Researcher: A leucine on one helix of the target, a two-component system response regulator from Actinomycetes, sits against several side chains of our starting nanobody.

The target sequence is: MDDSRHEVRRAGRTVELSPTEYRLLNYLLSHQGHVLSRAQILEAVWQYDFGGDTVVVERFISNLRRKIDQGHAPLLHTVRGVGYTLREQAHK

The starting nanobody is: QVQLQESGGGLVQAGGSLRLSCAASGRTDGTYAMGWFRQAPGTEREFVAAIYVNVGIEYYADSVKGRFTISIDKAKNTVYLQMNSLKPEDTAVYYCAANELSPSRRYTTYWGQGTQVTVSS

This is the structural model for those sequences.
Amino acid sequence: MDDSRHEVRRAGRTVELSPTEYRLLNYLLSHQGHVLSRAQILEAVWQYDFGGDTVVVERFISNLRRKIDQGHAPLLHTVRGVGYTLREQAHK
Amino acid sequence: QVQLQESGGGLVQAGGSLRLSCAASGRTDGTYAMGWFRQAPGTEREFVAAIYVNVGIEYYADSVKGRFTISIDKAKNTVYLQMNSLKPEDTAVYYCAANELSPSRRYTTYWGQGTQVTVSS
């Protein structure tokens, strides 16, 4: 797997991501359209780092949403009681 | 089941521009990302750029950022790579790739045949 960080853009603008935000975005993109639970995200992105709990997932989702969705059609959606998904905008 | 056809390669002077095209055909509704990789003789295939086709998030390797732009025409299932400010180091065979997620949740990468890009000094 290529673990090099690449430049990320949306709508012609570079999106500046921390290393963990970058991994989170990659995971969400690799499973776009699928609803991923907090536990799935924690395991995949934090790679068995038992120092974190699912609350850390919420913080990073909030940060990522601010960086990729602010000023644009939302891509990062919360599915109440289930988790998160990255997909094309639903009807507003 | 996805077939990829690259075009647009050729010979160009350093500093010049070239646009590659990759048309996807067959069953494309499971394709979530398309992109470009390149390989020069005696090297490993390296990532160049990709676009997540429904969400429009683009990724670029550091070696090409600011010079290359990926775009997609969803109606034609065709991805483009606009290559500007070309350098001799960009000389390689460029491969189109498409990532598919099947209904059974299997991830598959399909590759095109490749198109040669040669940048002369």

Modeller: That is target Leu29, numbering each chain sequentially rather than by an antibody scheme. The nanobody's CDR2 loop covers it, while binder Glu58 and Tyr60 pair backbone to backbone with target strand residues Arg9 and Glu7. Every structure and binding effect here is computed, not measured.

Researcher: Binder Tyr59, in CDR2, touches target His6, Val8, Tyr22 and Leu29 and hydrogen-bonds to Asn26. How does Y59F fare against the starting design?

Modeller: About equally in the predictions, so it is not kept. Phenylalanine loses the hydrogen bond but touches all those residues, suggesting the ring matters more than the hydroxyl.

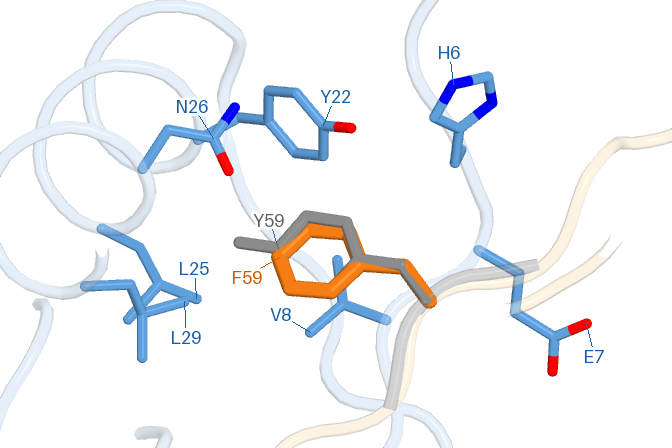
Y59F beside target Tyr22, Asn26 and Leu29, with the old side chain gray, the new one orange and target residues blue. Dashes in these pictures mark polar contacts in a single prediction; the text goes by what most predictions agree on, which may be fewer bonds.

Researcher: Suppose G30S+I57F+E58P+L101Y were present. In CDR2, Ile57 touches target Arg10, Leu29 and Leu75, and Glu58 pairs with Arg9; Gly30 in CDR1 and Leu101 in CDR3 have no steady contact. Would the binder be poorer?

Modeller: Yes, predicted poorer, with no reliable placement on the target. Proline lacks the backbone NH used in strand pairing, a plausible cause, though no change is isolated.

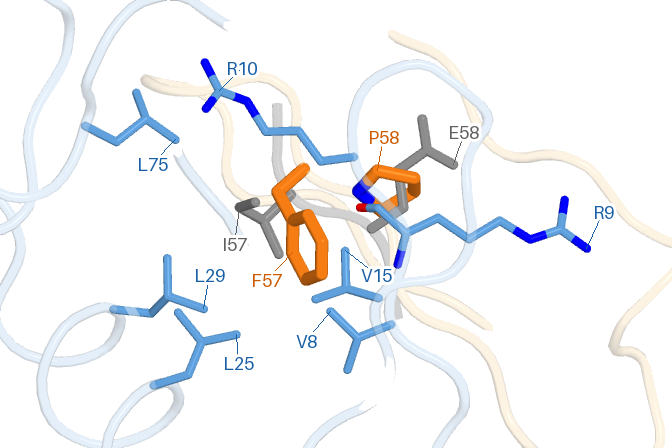
I57F and E58P, overlaid on the earlier pose, near target Arg9, Arg10 and Leu29.

Researcher: In Y52H+Y59W+R105S, CDR2's Tyr52 starts against target Leu29, Tyr59 between the target's strand and helix, and CDR3's Arg105 grazing target His34. Is affinity likely to rise or fall?

Modeller: It is expected to fall, and the binding geometry becomes uncertain. Replacing both rings around target Leu29 may spoil the fit.

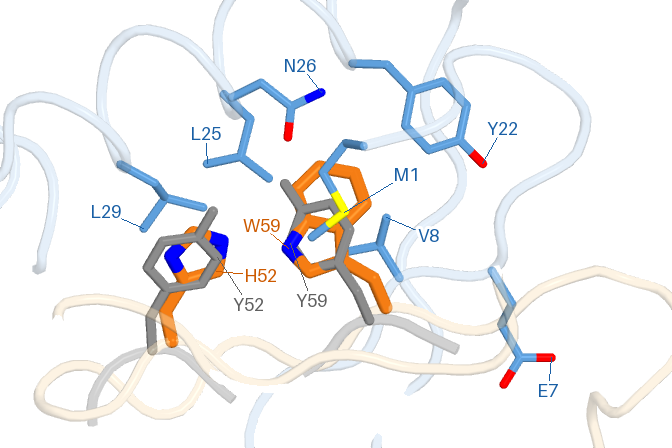
Y59W and Y52H near target Val8, Tyr22 and Leu29.

Researcher: In CDR2, Asn54 brushes target Gln32 and Glu88, and Gly56 brushes Arg9 and Arg10. What is the impact of N54S+G56I?

Modeller: Strongly negative, by prediction, leaving no trustworthy pose. Branched isoleucine might strain the turn, but the changes cannot be separated here.

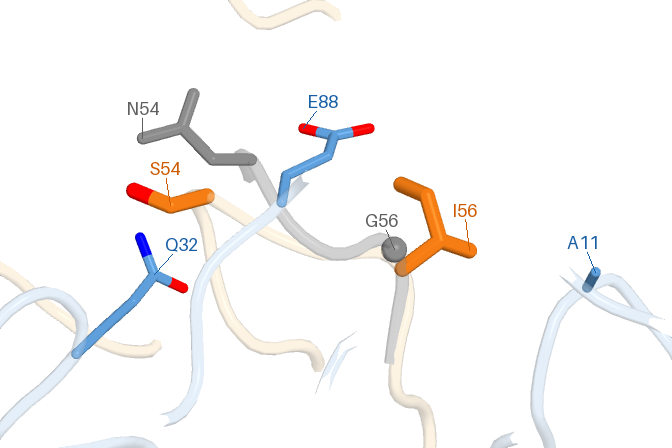
G56I and N54S near target Ala11, Gln32 and Glu88.

Researcher: Binder Arg105 only grazes target His34. Does R105I gain or lose affinity?

Modeller: It gains predicted affinity and becomes the current lead. Isoleucine makes no steady target contact, so the contacts do not explain the gain.

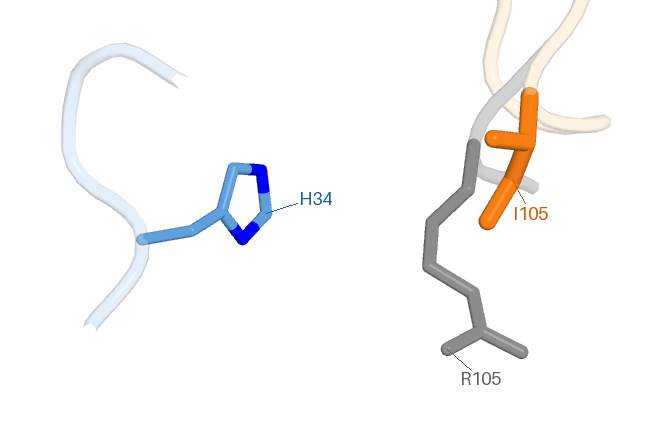
R105I near target His34.

Researcher: Binder Tyr52 rests on target Leu29. How does Y52M fare against the current lead?

Modeller: Worse, as modelled. Methionine still reaches Leu29, and binder Val55 picks up target Leu86, but a flexible chain may cover the leucine less well than a flat ring.

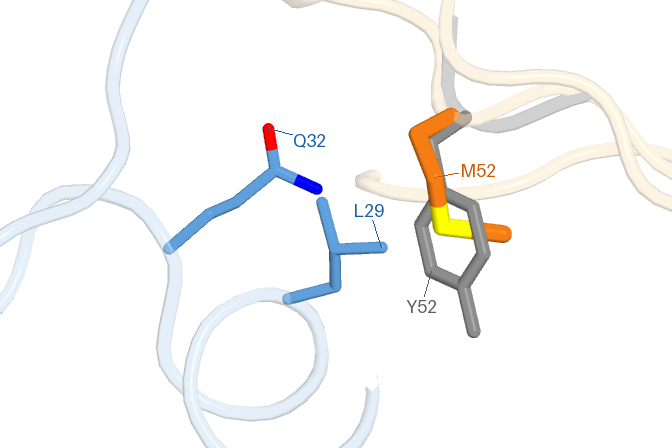
Y52M beside target Leu29 and Gln32.

Researcher: Suppose we take Y59F+R106Y+T109D. Tyr59 has its hydrogen bond to target Asn26, while CDR3's Arg106 and Thr109 have no steady contact. Would binding be poorer?

Modeller: No, it is predicted to be far better, and this becomes the current lead. Phe59 keeps the ring contacts, Tyr106 lies against target His6 and hydrogen-bonds to it and Tyr22, and Asp109 stays clear. Binder Pro103 now meets target Ser30, whose backbone loses a hydrogen bond from binder Tyr107. Y59F alone is neutral, which points toward the CDR3 changes or the combination.

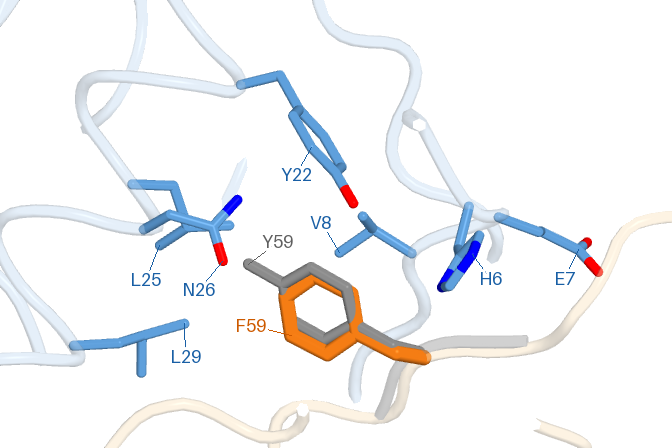
Y59F among target His6, Val8, Tyr22, Asn26 and Leu29.

Researcher: Binder Phe59 now touches target His6, Val8, Tyr22, Asn26 and Leu29. Is F59H likely to gain or lose affinity?

Modeller: It is predicted to lose a great deal. Histidine hydrogen-bonds to Asn26 and keeps Val8 and Tyr22, but lets go of His6 and Leu29. The smaller, more polar ring apparently fills this largely hydrophobic groove poorly.

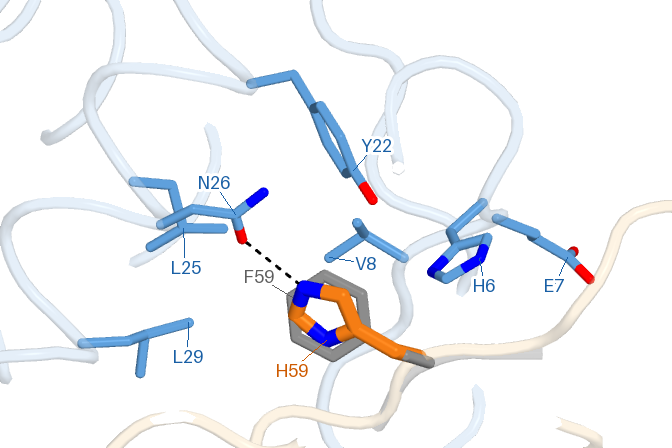
F59H among target Val8, Tyr22, Asn26 and Leu29.

Researcher: Neither Ala33 in CDR1 nor Glu100 in CDR3 steadily touches the target. How would you describe the impact of A33T+E100R?

Modeller: Positive, the predictions say, making this the current lead. Neither new residue makes steady contact, and binder Val55 loses a contact with target Gln32. An effect on loop shape or charge is conceivable, but the contacts offer no explanation.

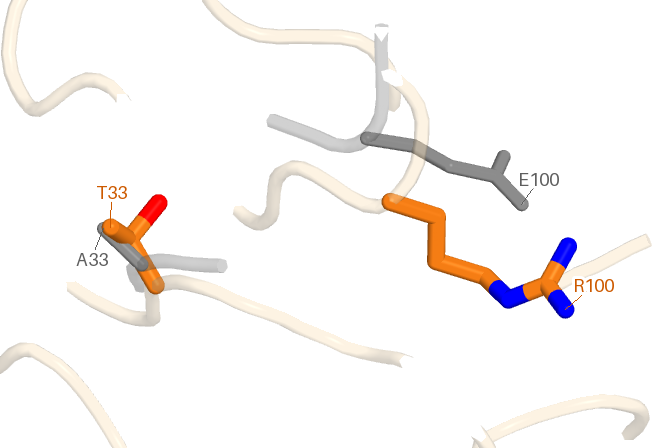
A33T and E100R, with no target residue close enough to draw.

Researcher: With binder Tyr52 still against target Leu29, does Y52E gain or lose affinity?

Modeller: It loses heavily in the model. Glutamate hydrogen-bonds to target Gln32 but leaves Leu29. Binder Val55, Ile57 and Phe59 also lose target Arg87, Leu29 and His6, respectively. A charge beside the leucine seems to unsettle the whole loop.

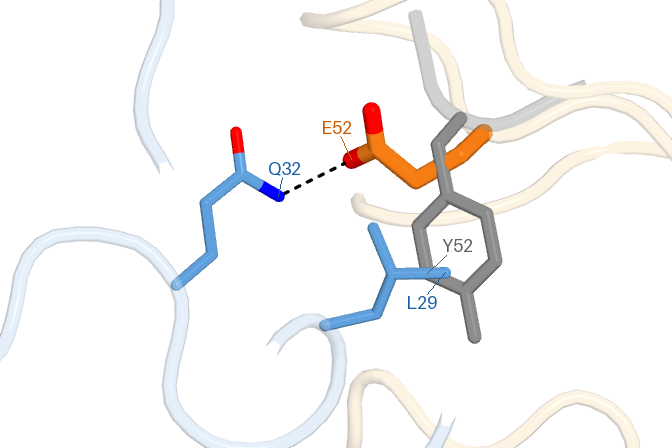
Y52E near target Leu29 and Gln32.

Researcher: CDR2's Val55 touches target Leu75 and Arg87, Ile57 touches Arg10, Leu29 and Leu75, and Tyr106 hydrogen-bonds to His6. How does V55L+I57V+Y106R fare?

Modeller: Far worse, by prediction. Leu55 adds target Gln32, Leu86 and Glu88, Arg106 forms a salt bridge with target Asp3, and binder Tyr32 meets target Gln32. But Val57 only skims its neighbours, and Phe59 loses target Asn26. New peripheral contacts may not make up for a looser centre.

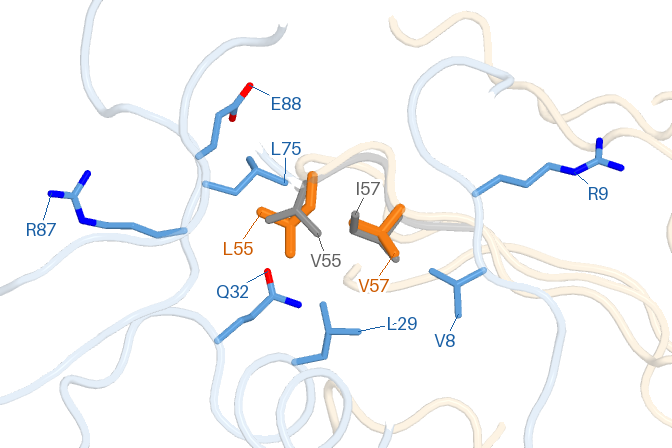
V55L and I57V near target Leu29, Leu75 and Arg87.

Researcher: Suppose T31I+N54S+Y106R+T108Y were present. Asn54 brushes target Gln32 and Glu88, Tyr106 holds His6, and Thr31 in CDR1 and Thr108 in CDR3 have no steady contact. Would the binder be poorer?

Modeller: No, better in the predictions, and it becomes the current lead. Ser54 brushes the same residues, while Ile31, Arg106 and Tyr108 make no steady contact. Binder Glu58 gains a hydrogen bond to the backbone of target Ala11, which may help. No single change earns the credit, but Tyr106 appears dispensable here, and N54S and Y106R look less likely to explain the earlier losses.

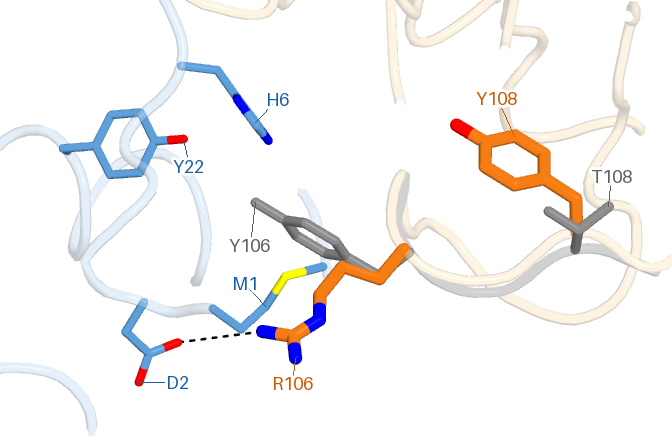
Y106R and T108Y near target Asp2, His6 and Tyr22.

Researcher: Binder Gly56 lightly touches target Arg9, Arg10 and Ala11. Is G56M likely to gain or lose affinity?

Modeller: Neither; predicted affinity holds, and the current lead stays. Methionine skims the two arginines, while binder Ile57 loses target Arg10 and Leu29 and Glu58 loses its Ala11 bond. The contacts do not explain why that costs nothing, but glycine is evidently not essential.

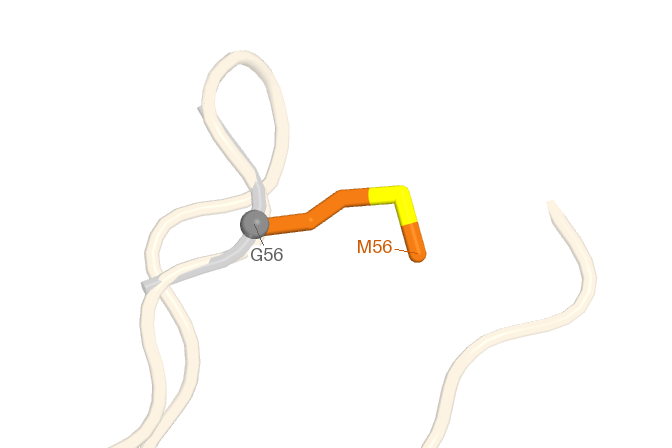
G56M, with no target residue close enough to draw.

Researcher: Tyr52 and Ile57 both meet target Leu29, Pro103 touches Ser30, and Arg106 has no steady partner. What is the impact of Y52N+I57E+P103L+R106K?

Modeller: Strongly negative, as computed, with no dependable docking. Making two neighbours of target Leu29 polar is a plausible cause, although the CDR3 changes could contribute.

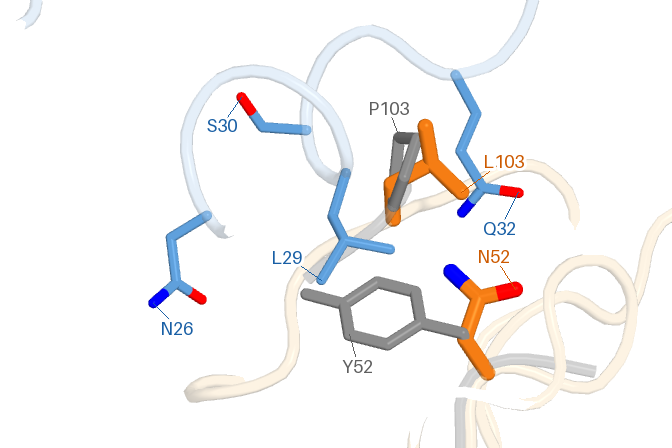
P103L and Y52N, overlaid on the earlier pose, near target Leu29, Ser30 and Gln32.

Researcher: Y52I+I57V+P103G+R106G replaces the same residues, which contact target Leu29 and Ser30 or, for Arg106, nothing steadily. Does it gain or lose affinity?

Modeller: It loses much of its predicted affinity, and its position is unresolved. Smaller side chains may leave gaps around target Leu29, and the glycines may loosen CDR3.

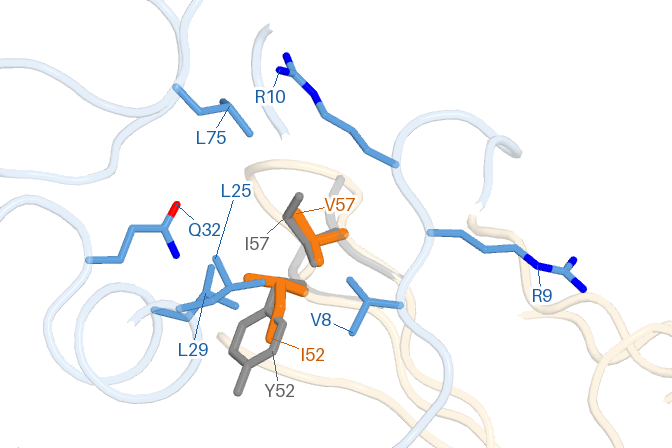
I57V and Y52I near target Arg10, Leu29 and Leu75.

Researcher: Tyr52 covers target Leu29, and Phe59 spans the groove from His6 to Leu29. How does Y52D+F59M fare?

Modeller: Far worse in the model. Asp52 touches Leu29 and hydrogen-bonds to target Gln32, while Met59 retains only Val8 and Tyr22. As with the glutamate, that bond seems a poor trade for aromatic packing.

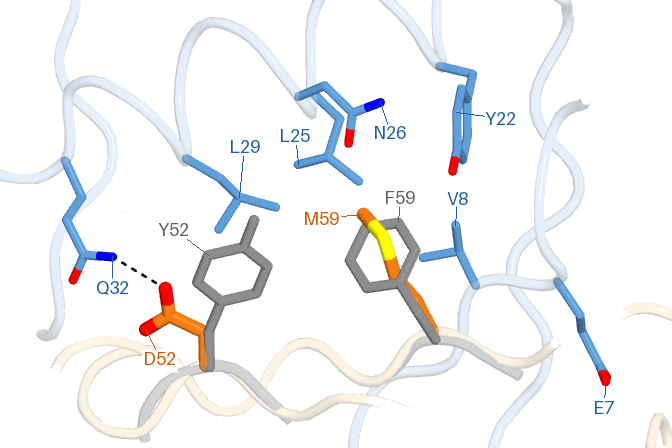
F59M and Y52D near target Val8, Tyr22, Leu29 and Gln32.

Researcher: Suppose Y52G+G56E+I57V+F59N were present. Tyr52, Ile57 and Phe59 surround target Leu29, and Gly56 skims the Arg9 to Ala11 stretch. Would binding be poorer?

Modeller: Yes, far poorer by prediction, with no credible pose. Shrinking all three side chains around the leucine probably removes too much hydrophobic surface.

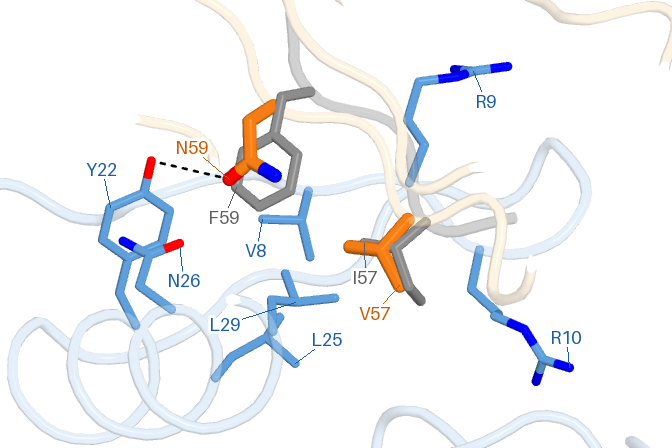
F59N and I57V near target Val8, Tyr22 and Leu29.

Researcher: Tyr52 touches target Leu29, Ser54 brushes Gln32 and Glu88, and Pro103 touches Ser30. Is Y52F+S54I+P103M likely to gain or lose affinity?

Modeller: It is expected to lose. Phe52 keeps Leu29, Ile54 meets Glu88, and Met103 extends from Ser30 to target His31 and Gln32, but binder Glu58 loses its Ala11 bond. The missing hydroxyl, a greasy residue beside an acid, or losing proline's stiffness could each matter.

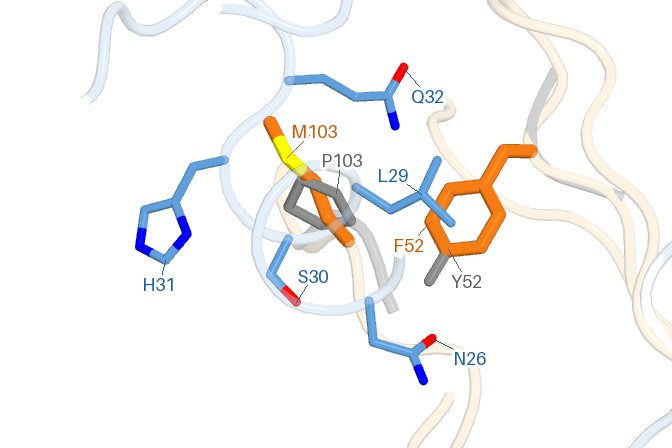
P103M and Y52F near target Leu29, Ser30, His31 and Gln32.

Researcher: Tyr52 sits on target Leu29, while Glu58 pairs with and lies against Arg9 and hydrogen-bonds to the backbone of Ala11 and Gly12. What is the impact of Y52W+E58W?

Modeller: Strongly negative in the predictions, and no pose is convincing. The tryptophans may crowd the interface, and Trp58 cannot accept hydrogen bonds as glutamate's side chain does.

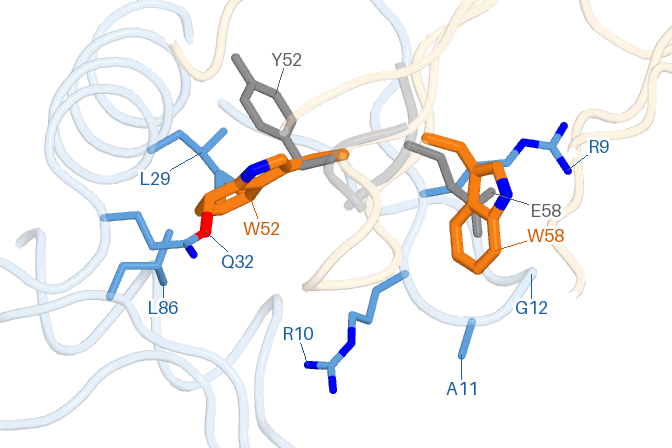
E58W and Y52W near target Arg9, Ala11, Gly12 and Leu29.

Researcher: Which design is best overall?

Modeller: The current lead, carrying T31I+A33T+N54S+Y59F+E100R+R105I+T108Y+T109D, with position 106 back to arginine. It is predicted to bind far better than the start, with a confidently modelled interface.

Its sequence is: QVQLQESGGGLVQAGGSLRLSCAASGRTDGIYTMGWFRQAPGTEREFVAAIYVSVGIEFYADSVKGRFTISIDKAKNTVYLQMNSLKPEDTAVYYCAANRLSPSIRYYDYWGQGTQVTVSS

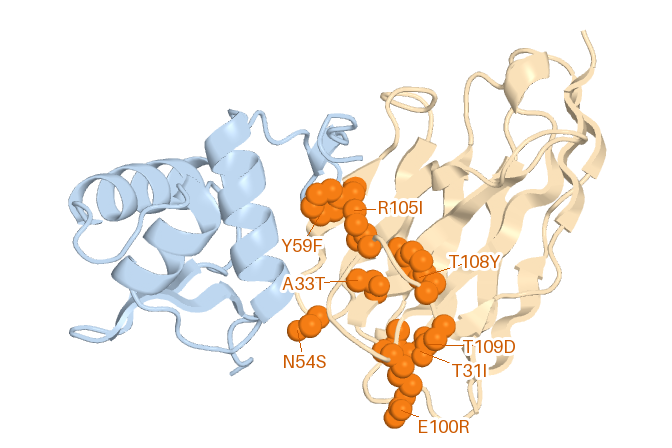
The final complex, with the target pale blue, the binder pale orange and side chains that differ from the start as orange spheres.

Researcher: What does this target want from a binder?

Modeller: The predictions favor a hydrophobic CDR2 cluster around target Leu29: tyrosine at 52, isoleucine at 57, and phenylalanine or tyrosine at 59, with Val55 against target Leu75 and Arg87. Beside it, they favor backbone pairing from Glu58 and Tyr60 to target Arg9 and Glu7, with Glu58 also reaching the Ala11 and Gly12 loop.

In the modelled complex, framework residues complete the interface: Phe47 meets target His6, Lys65 meets Glu7, Phe68 and Thr69 hydrogen-bond to Arg9, and Lys74 forms a salt bridge with Glu88. CDR3's Pro103 rests on target Ser30.

The predicted gains all involve CDR3 changes, sometimes with changes in other loops and mostly without direct contact, so those positions are worth exploring. The predictions disfavor trading the rings at 52 and 59 for smaller, polar or flexible side chains, even for a new hydrogen bond. Shrinking Ile57 or putting proline or tryptophan at 58 also looks risky, though those changes appear only in combinations.